Q: What is the target here, and what is being fitted to it?
The target sequence, which may be one domain of a longer protein: MTVEIKVTSMVCQACANTVTKAIKSLDAEADIKINLETKIVNINGTPSETEIKEAIAAVGHTVD
The starting nanobody, which serves as the first template: QVQLVESGGGLAQAGGSLRLSCAASGRTDSIAIMAWFRQPPGKEREFVAAGEWSAGSTYYADSVKGRFTISRDNAKNTVYLQMNSLKPEDTAVYYCAALLRASSSGSSRSLYWGQGTQVTVSS

A: The target is an HMA domain-containing protein from Cyanophyceae. The binder is a nanobody, and both chains are numbered sequentially from their first residue.

Q: Which part of the target does the nanobody face?

A: Mostly helical surface. Target residues Leu26, Ala55, Ala58 and Val59 offer greasy contacts, Lys21 brings a positive charge, and Glu51 and Glu54 bring negative ones. In the starting design, binder residues Ile33 and Tyr59 cover the Lys21 side, framework residues Phe37 and Phe47 cover Ala58, Val59 and Gly60, and the CDR3 residues Leu99, Ala102, Ser110 and Leu111 cover Leu26 and the glutamates. The structures and the binding outcomes are all computed, not measured, so every effect discussed here is a prediction.

Q: Take the mutant Y59R/L111F, with one mutation in CDR2 and one in CDR3. Is it an upgrade over the template for binding?

A: No, it's a predicted downgrade, and the template stays. Tyr59 packs against the target's Thr18, Lys21 and Val59, while Leu111 packs on Glu54 and hydrogen-bonds to it through its backbone. The mutant gives no reliable placement on the target, so its new contacts can't be read. Arg59 would put a positive charge near Lys21, which may contribute, but the two mutations aren't separated.

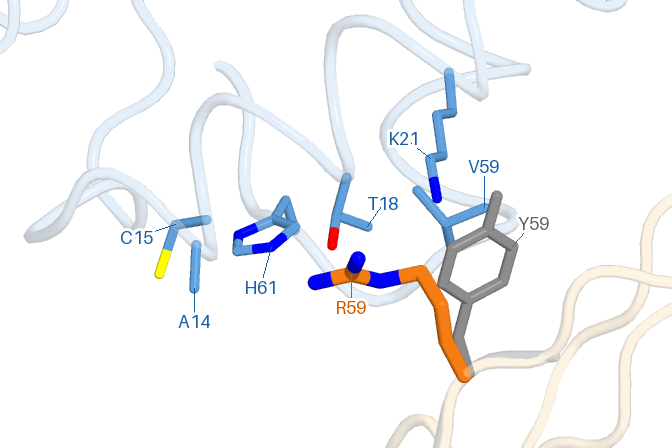
Y59R laid onto the earlier pose near target residues Thr18, Lys21 and Val59, with the old side chain gray, the new one orange and the target's residues blue. Only one of the repeated predictions is pictured each time, with dashes for its possible hydrogen bonds; the discussion ignores those that don't recur across predictions.

Q: Now Y59L/L100M/L111H on the same template. Favourable or unfavourable?

A: Unfavourable, by prediction, so the template is unchanged. Again the model finds no dependable pose. Leu59 lacks the aromatic ring and hydroxyl of Tyr59, and His111 is more polar than the leucine it replaces; either could matter. Leu100 only grazes the target's Leu26 beforehand, so L100M has little contact to lose.

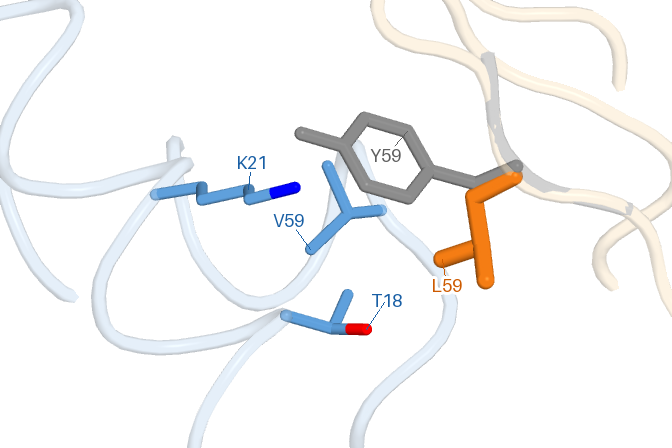
Y59L laid onto the earlier pose, with target residues Thr18, Lys21 and Val59.

Q: Next is I33Y/S57D/R109H, one mutation in each CDR. True or false: it makes the nanobody a weaker binder?

A: False; it is predicted to become a much stronger binder, and it is the new template. Ile33 packs on the target's Ala22 and Ser25, and Tyr33 keeps both while adding Val59. Ser57 has only a slight contact with Lys21, whereas Asp57 forms a salt bridge with it, as opposite charges can. Arg109 makes little of Glu54, but His109 hydrogen-bonds to it and packs on Thr50 as well. Binder residue Glu52, though unmutated, also gains a salt bridge with Lys21. The gain belongs to the trio, since no single mutation is isolated.

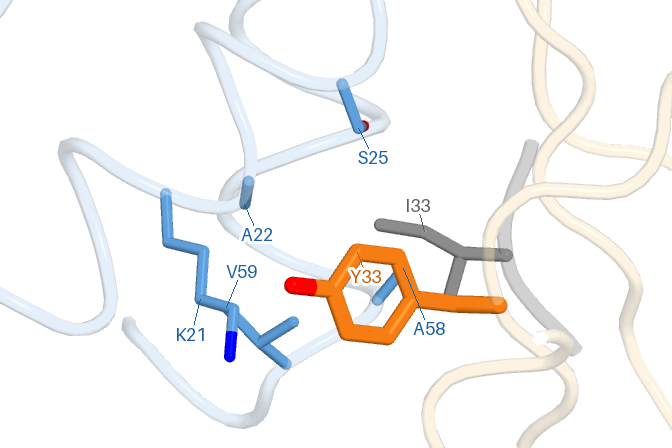
I33Y beside target residues Lys21, Ala22, Ser25, Ala58 and Val59.

Q: On that new template, is L99P/L111N an upgrade?

A: No, it's a large predicted downgrade, and the template stays. Leu99 packs on the target's Leu26, Glu54, Ala55 and Ala58, and Leu111 sits against Glu54. The mutant has no trustworthy pose. A likely reason is the loss of greasy surface: proline is smaller than leucine, and asparagine is polar.

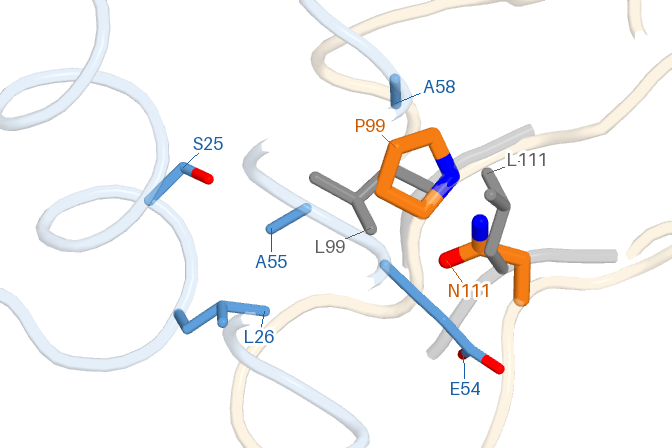
L99P and L111N near target residues Ser25, Leu26, Glu54, Ala55 and Ala58.

Q: What about A32R/D57G/S110T: favourable or unfavourable?

A: Neither; it looks neutral in the predictions, so the template is kept. Arg32 gains packing on Ser25 and a hydrogen bond to that residue's backbone. Gly57 loses the salt bridge with Lys21. Thr110 keeps its packing on Glu51 and its backbone hydrogen bond to Glu54, but loses a hydrogen bond to Glu51. Gains and losses may roughly cancel, which leaves the worth of Asp57 alone uncertain.

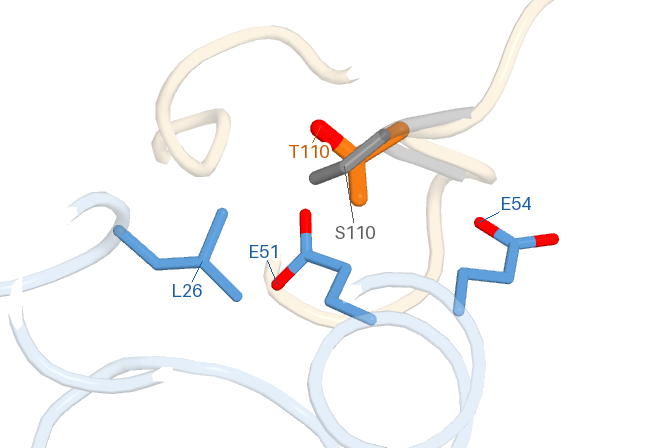
S110T with target residues Leu26, Glu51 and Glu54.

Q: Then A102P/S108K, both in CDR3. True or false: it weakens binding?

A: False; it is predicted to become a stronger binder, and it takes over as the template. Ala102 only skims the target's Leu26 and Glu51, while Pro102 packs on both. Ser110 also gains packing on Leu26. Position 108 stays at the fringe, near Ser48, Thr50 and Glu51, before and after. The larger nonpolar surface of proline is a plausible reason, though S108K isn't ruled out as a contributor.

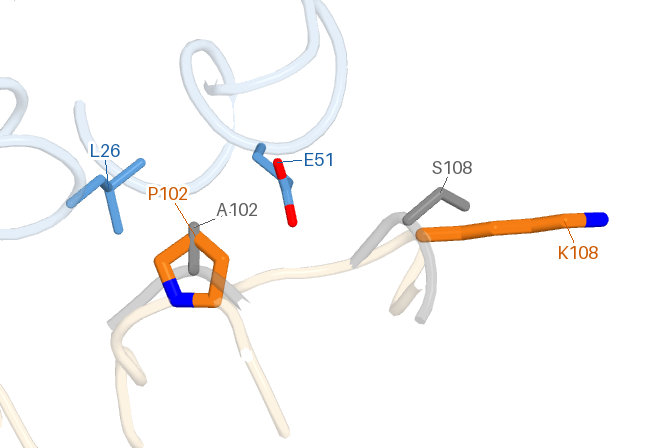
A102P and S108K near target residues Leu26 and Glu51.

Q: Now S54R/S105R, which puts an arginine in CDR2 and another in CDR3. Is this mutant an upgrade?

A: Yes, it's a predicted upgrade, and it becomes the template. The contacts don't explain why: neither position has a steady contact with the target, as serine or as arginine.

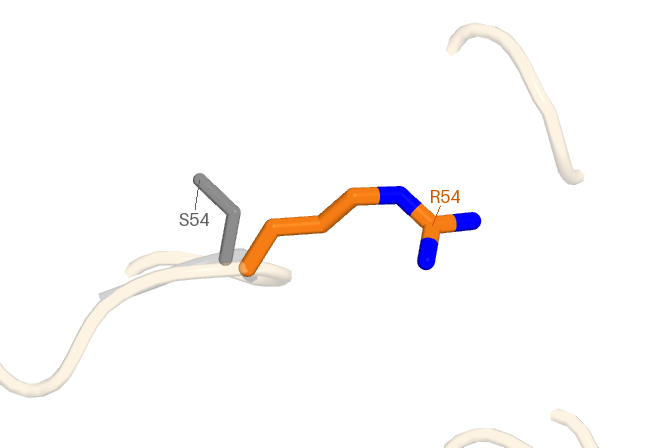
S54R, with no target residue close enough to be drawn.

Q: Y33W/E52D revisits position 33 with a larger aromatic and shortens the acid at 52. Favourable or unfavourable?

A: Strongly unfavourable, by prediction, so Tyr33 and Glu52 stay in the template. Trp33 packs on the target's Lys21 and Val59 and hydrogen-bonds to Ser25, but gives up Tyr33's packing on Ala22. Asp52 keeps the salt bridge with Lys21 and loses the packing on it, consistent with a shorter side chain. Ser110 also loses Leu26. The extra bulk of tryptophan may fit poorly, but the pair is tested only together.

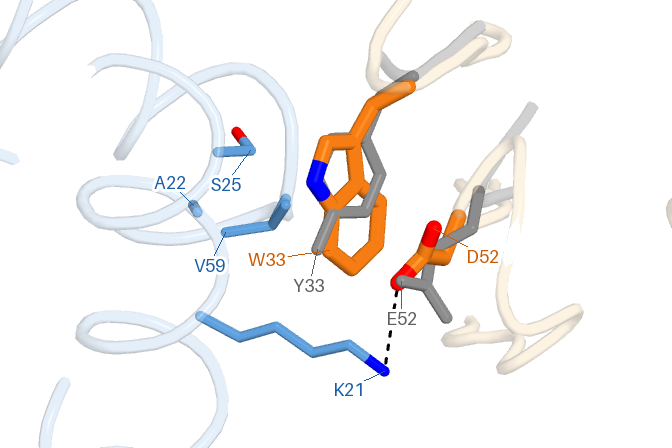
Y33W and E52D with target residues Lys21, Ala22, Ser25 and Val59.

Q: P102L/H109R offers a bigger greasy residue and a full positive charge near the glutamates. True or false: it makes a weaker binder?

A: True, it is predicted to become weaker, and the template holds. Locally the contacts look good: Leu102 keeps Leu26 and Glu51 and adds the target's Pro47, while Arg109 forms a salt bridge with Glu54 in place of histidine's hydrogen bond and packing. Elsewhere, Ser107 loses its hydrogen bond to Glu51. That loss may play a part, but the contacts don't fully account for the result.

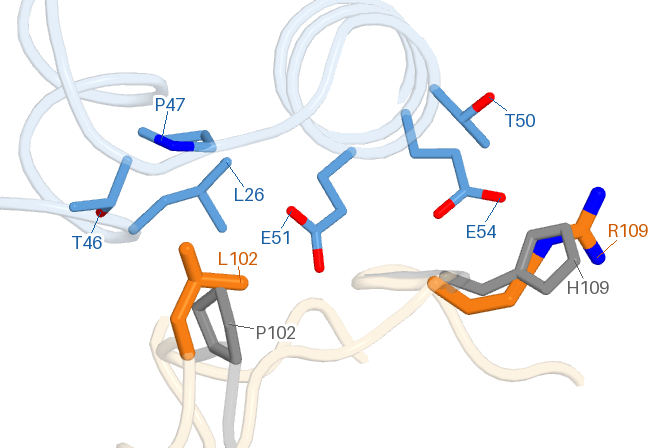
P102L and H109R near target residues Leu26, Thr46, Pro47, Thr50, Glu51 and Glu54.

Q: Is E52K/S110L an upgrade over the template?

A: No, it's a predicted downgrade, and it isn't carried forward. Glu52 packs on the target's Lys21 and forms a salt bridge with it; Lys52 has no steady contact, as expected when like charges meet. Leu110 still packs on Leu26 and Glu51 and keeps its backbone hydrogen bond to Glu54, but it can't replace the hydrogen bonds made by serine's side chain. Both changes look costly, and their shares are unknown.

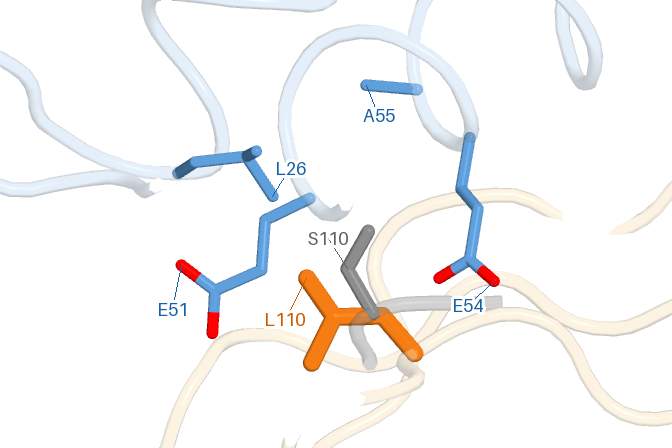
S110L with target residues Leu26, Glu51, Glu54 and Ala55.

Q: A35L/S107Y/S110G: favourable or unfavourable?

A: Strongly unfavourable, as predicted, so the template stands. No clear pose emerges. Ser107 hydrogen-bonds to the target's Glu51, and Ser110 bonds to both Glu51 and Glu54. Glycine has no side chain to take over Ser110's role, which may be part of the cause. Ala35 only brushes Ala58, and the larger residues at 35 and 107 could also disturb the fit.

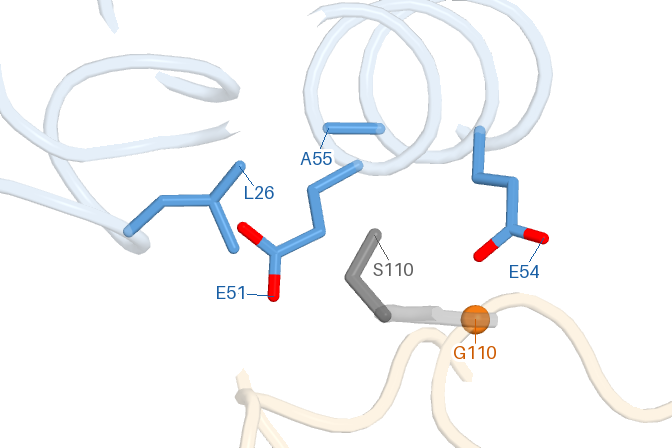
S110G near target residues Leu26, Glu51, Glu54 and Ala55.

Q: Y59W/S110D keeps an aromatic at 59 and puts an acid at 110. True or false: it weakens binding?

A: True, it is predicted to become much weaker, and the template is unchanged. In this template Tyr59 packs on the target's Thr18, while Ser110 lies against Glu51 and Glu54. The mutant has no settled pose. Asp110 would bring a negative charge up to two others, so repulsion is a reasonable inference, though Y59W may also contribute.

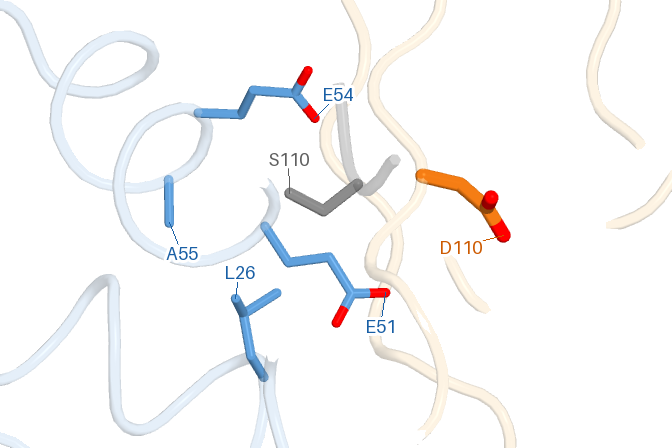
S110D laid onto the earlier pose, with target residues Leu26, Glu51, Glu54 and Ala55.

Q: Is P102A/S110N an upgrade?

A: No, it's a predicted downgrade, and Pro102 and Ser110 stay. Ala102 makes only a light contact with the target's Glu51. Asn110 keeps its packing on Glu51 and its backbone hydrogen bond to Glu54, but loses the side-chain hydrogen bonds and the packing on Leu26. Ser103 gains hydrogen bonds to Glu51, yet Leu99 also comes away from Leu26. Lost greasy contact around Leu26 is a plausible reason.

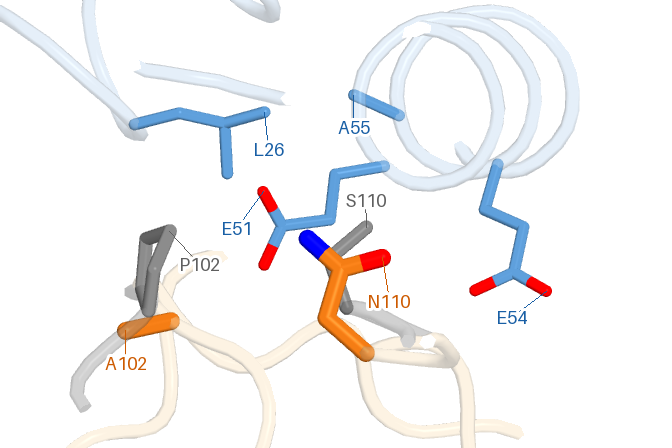
S110N and P102A with target residues Leu26, Glu51, Glu54 and Ala55.

Q: A50W/L111N: favourable or unfavourable?

A: Strongly unfavourable in the predictions, so the template remains. Ala50 lightly touches the target's Ala58 and Val59, and Leu111 packs on Glu54 and Ala58. The mutant has no convincing pose. Tryptophan is far bulkier than alanine, and asparagine is a polar stand-in for a greasy residue; either could upset this packed area.

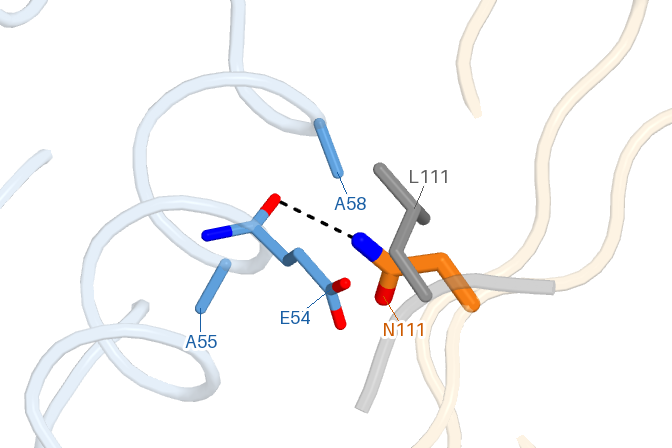
L111N near target residues Glu54, Ala55 and Ala58.

Q: P102H/H109K changes two CDR3 positions seen before. True or false: it makes a weaker binder?

A: True, it is predicted to become much weaker, and the template is kept. His102 actually gains contacts, packing on the target's Leu26, Thr46, Pro47 and Glu51 and hydrogen-bonding to Leu26 and Glu51. Lys109, however, only grazes Glu51 and Glu54, Ser107 loses its bond to Glu51, and Ser110 loses Leu26. These losses may outweigh the gains, but the contacts don't settle it.

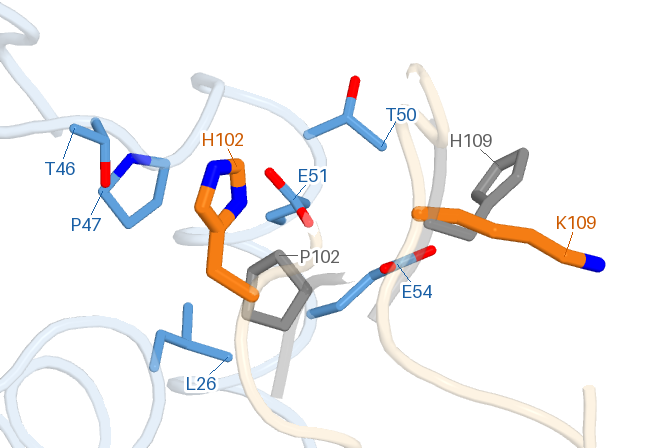
P102H and H109K with target residues Leu26, Thr46, Pro47, Thr50, Glu51 and Glu54.

Q: Is E52S/H109S an upgrade?

A: No, it's a large predicted downgrade, and the template stays as it is. Ser52 has no steady contact, so both the packing and the salt bridge with the target's Lys21 disappear. Ser109 keeps a hydrogen bond to Glu54 but not the packing. Losing the charge pairing at 52 is a likely factor, alongside the smaller side chain at 109.

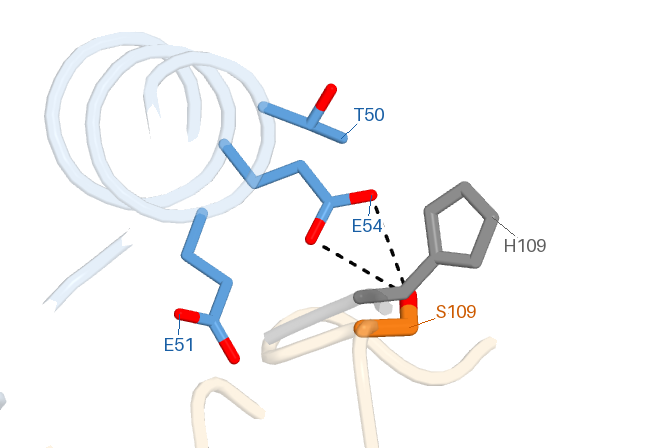
H109S near target residues Thr50, Glu51 and Glu54.

Q: Which design is the overall best, then?

A: The template formed by S54R/S105R, which also carries I33Y, S57D, R109H, A102P and S108K. It is predicted to bind far better than the starting nanobody, with a confident modelled interface.
Final nanobody sequence: QVQLVESGGGLAQAGGSLRLSCAASGRTDSIAYMAWFRQPPGKEREFVAAGEWRAGDTYYADSVKGRFTISRDNAKNTVYLQMNSLKPEDTAVYYCAALLRPSSRGSKHSLYWGQGTQVTVSS

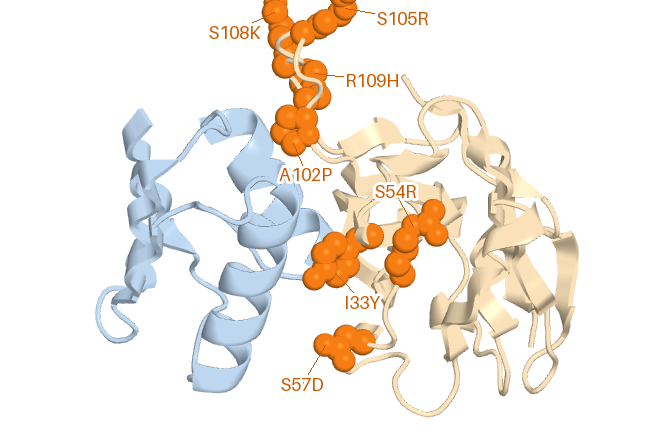
The whole final complex, with the target pale blue, the nanobody pale orange and the side chains that differ from the start shown as orange spheres.

Q: What does this target want from a binder?

A: The predictions favor three things. Around the target's Lys21, they favor an acid at binder position 52, with glutamate ahead of the aspartate, lysine and serine mutants. Asp57 adds a second salt bridge, but a mutant without it comes out level, so its own value is unclear. Tyr33 and Tyr59 are the aromatics to keep nearby, as every mutant replacing either fares worse.

Against Leu26, Ala55 and Ala58, they favor greasy side chains: leucine at 99 and 111, and proline at 102. Polar residues at 111 are best avoided, and more contacts at 102 don't guarantee a better binder.

Facing Glu51 and Glu54, they favor small hydrogen-bonding residues at 107 and 110, and histidine at 109. Threonine at 110 appears tolerable, whereas aspartate, asparagine, leucine and glycine all appear in weaker mutants. A positive charge at 109 isn't enough by itself, since the arginine and lysine mutants both fall behind. Most of these mutations are tested in company, so each lesson is a lean, not a proof. The benefit of arginine at 54 and 105 remains unexplained by contacts.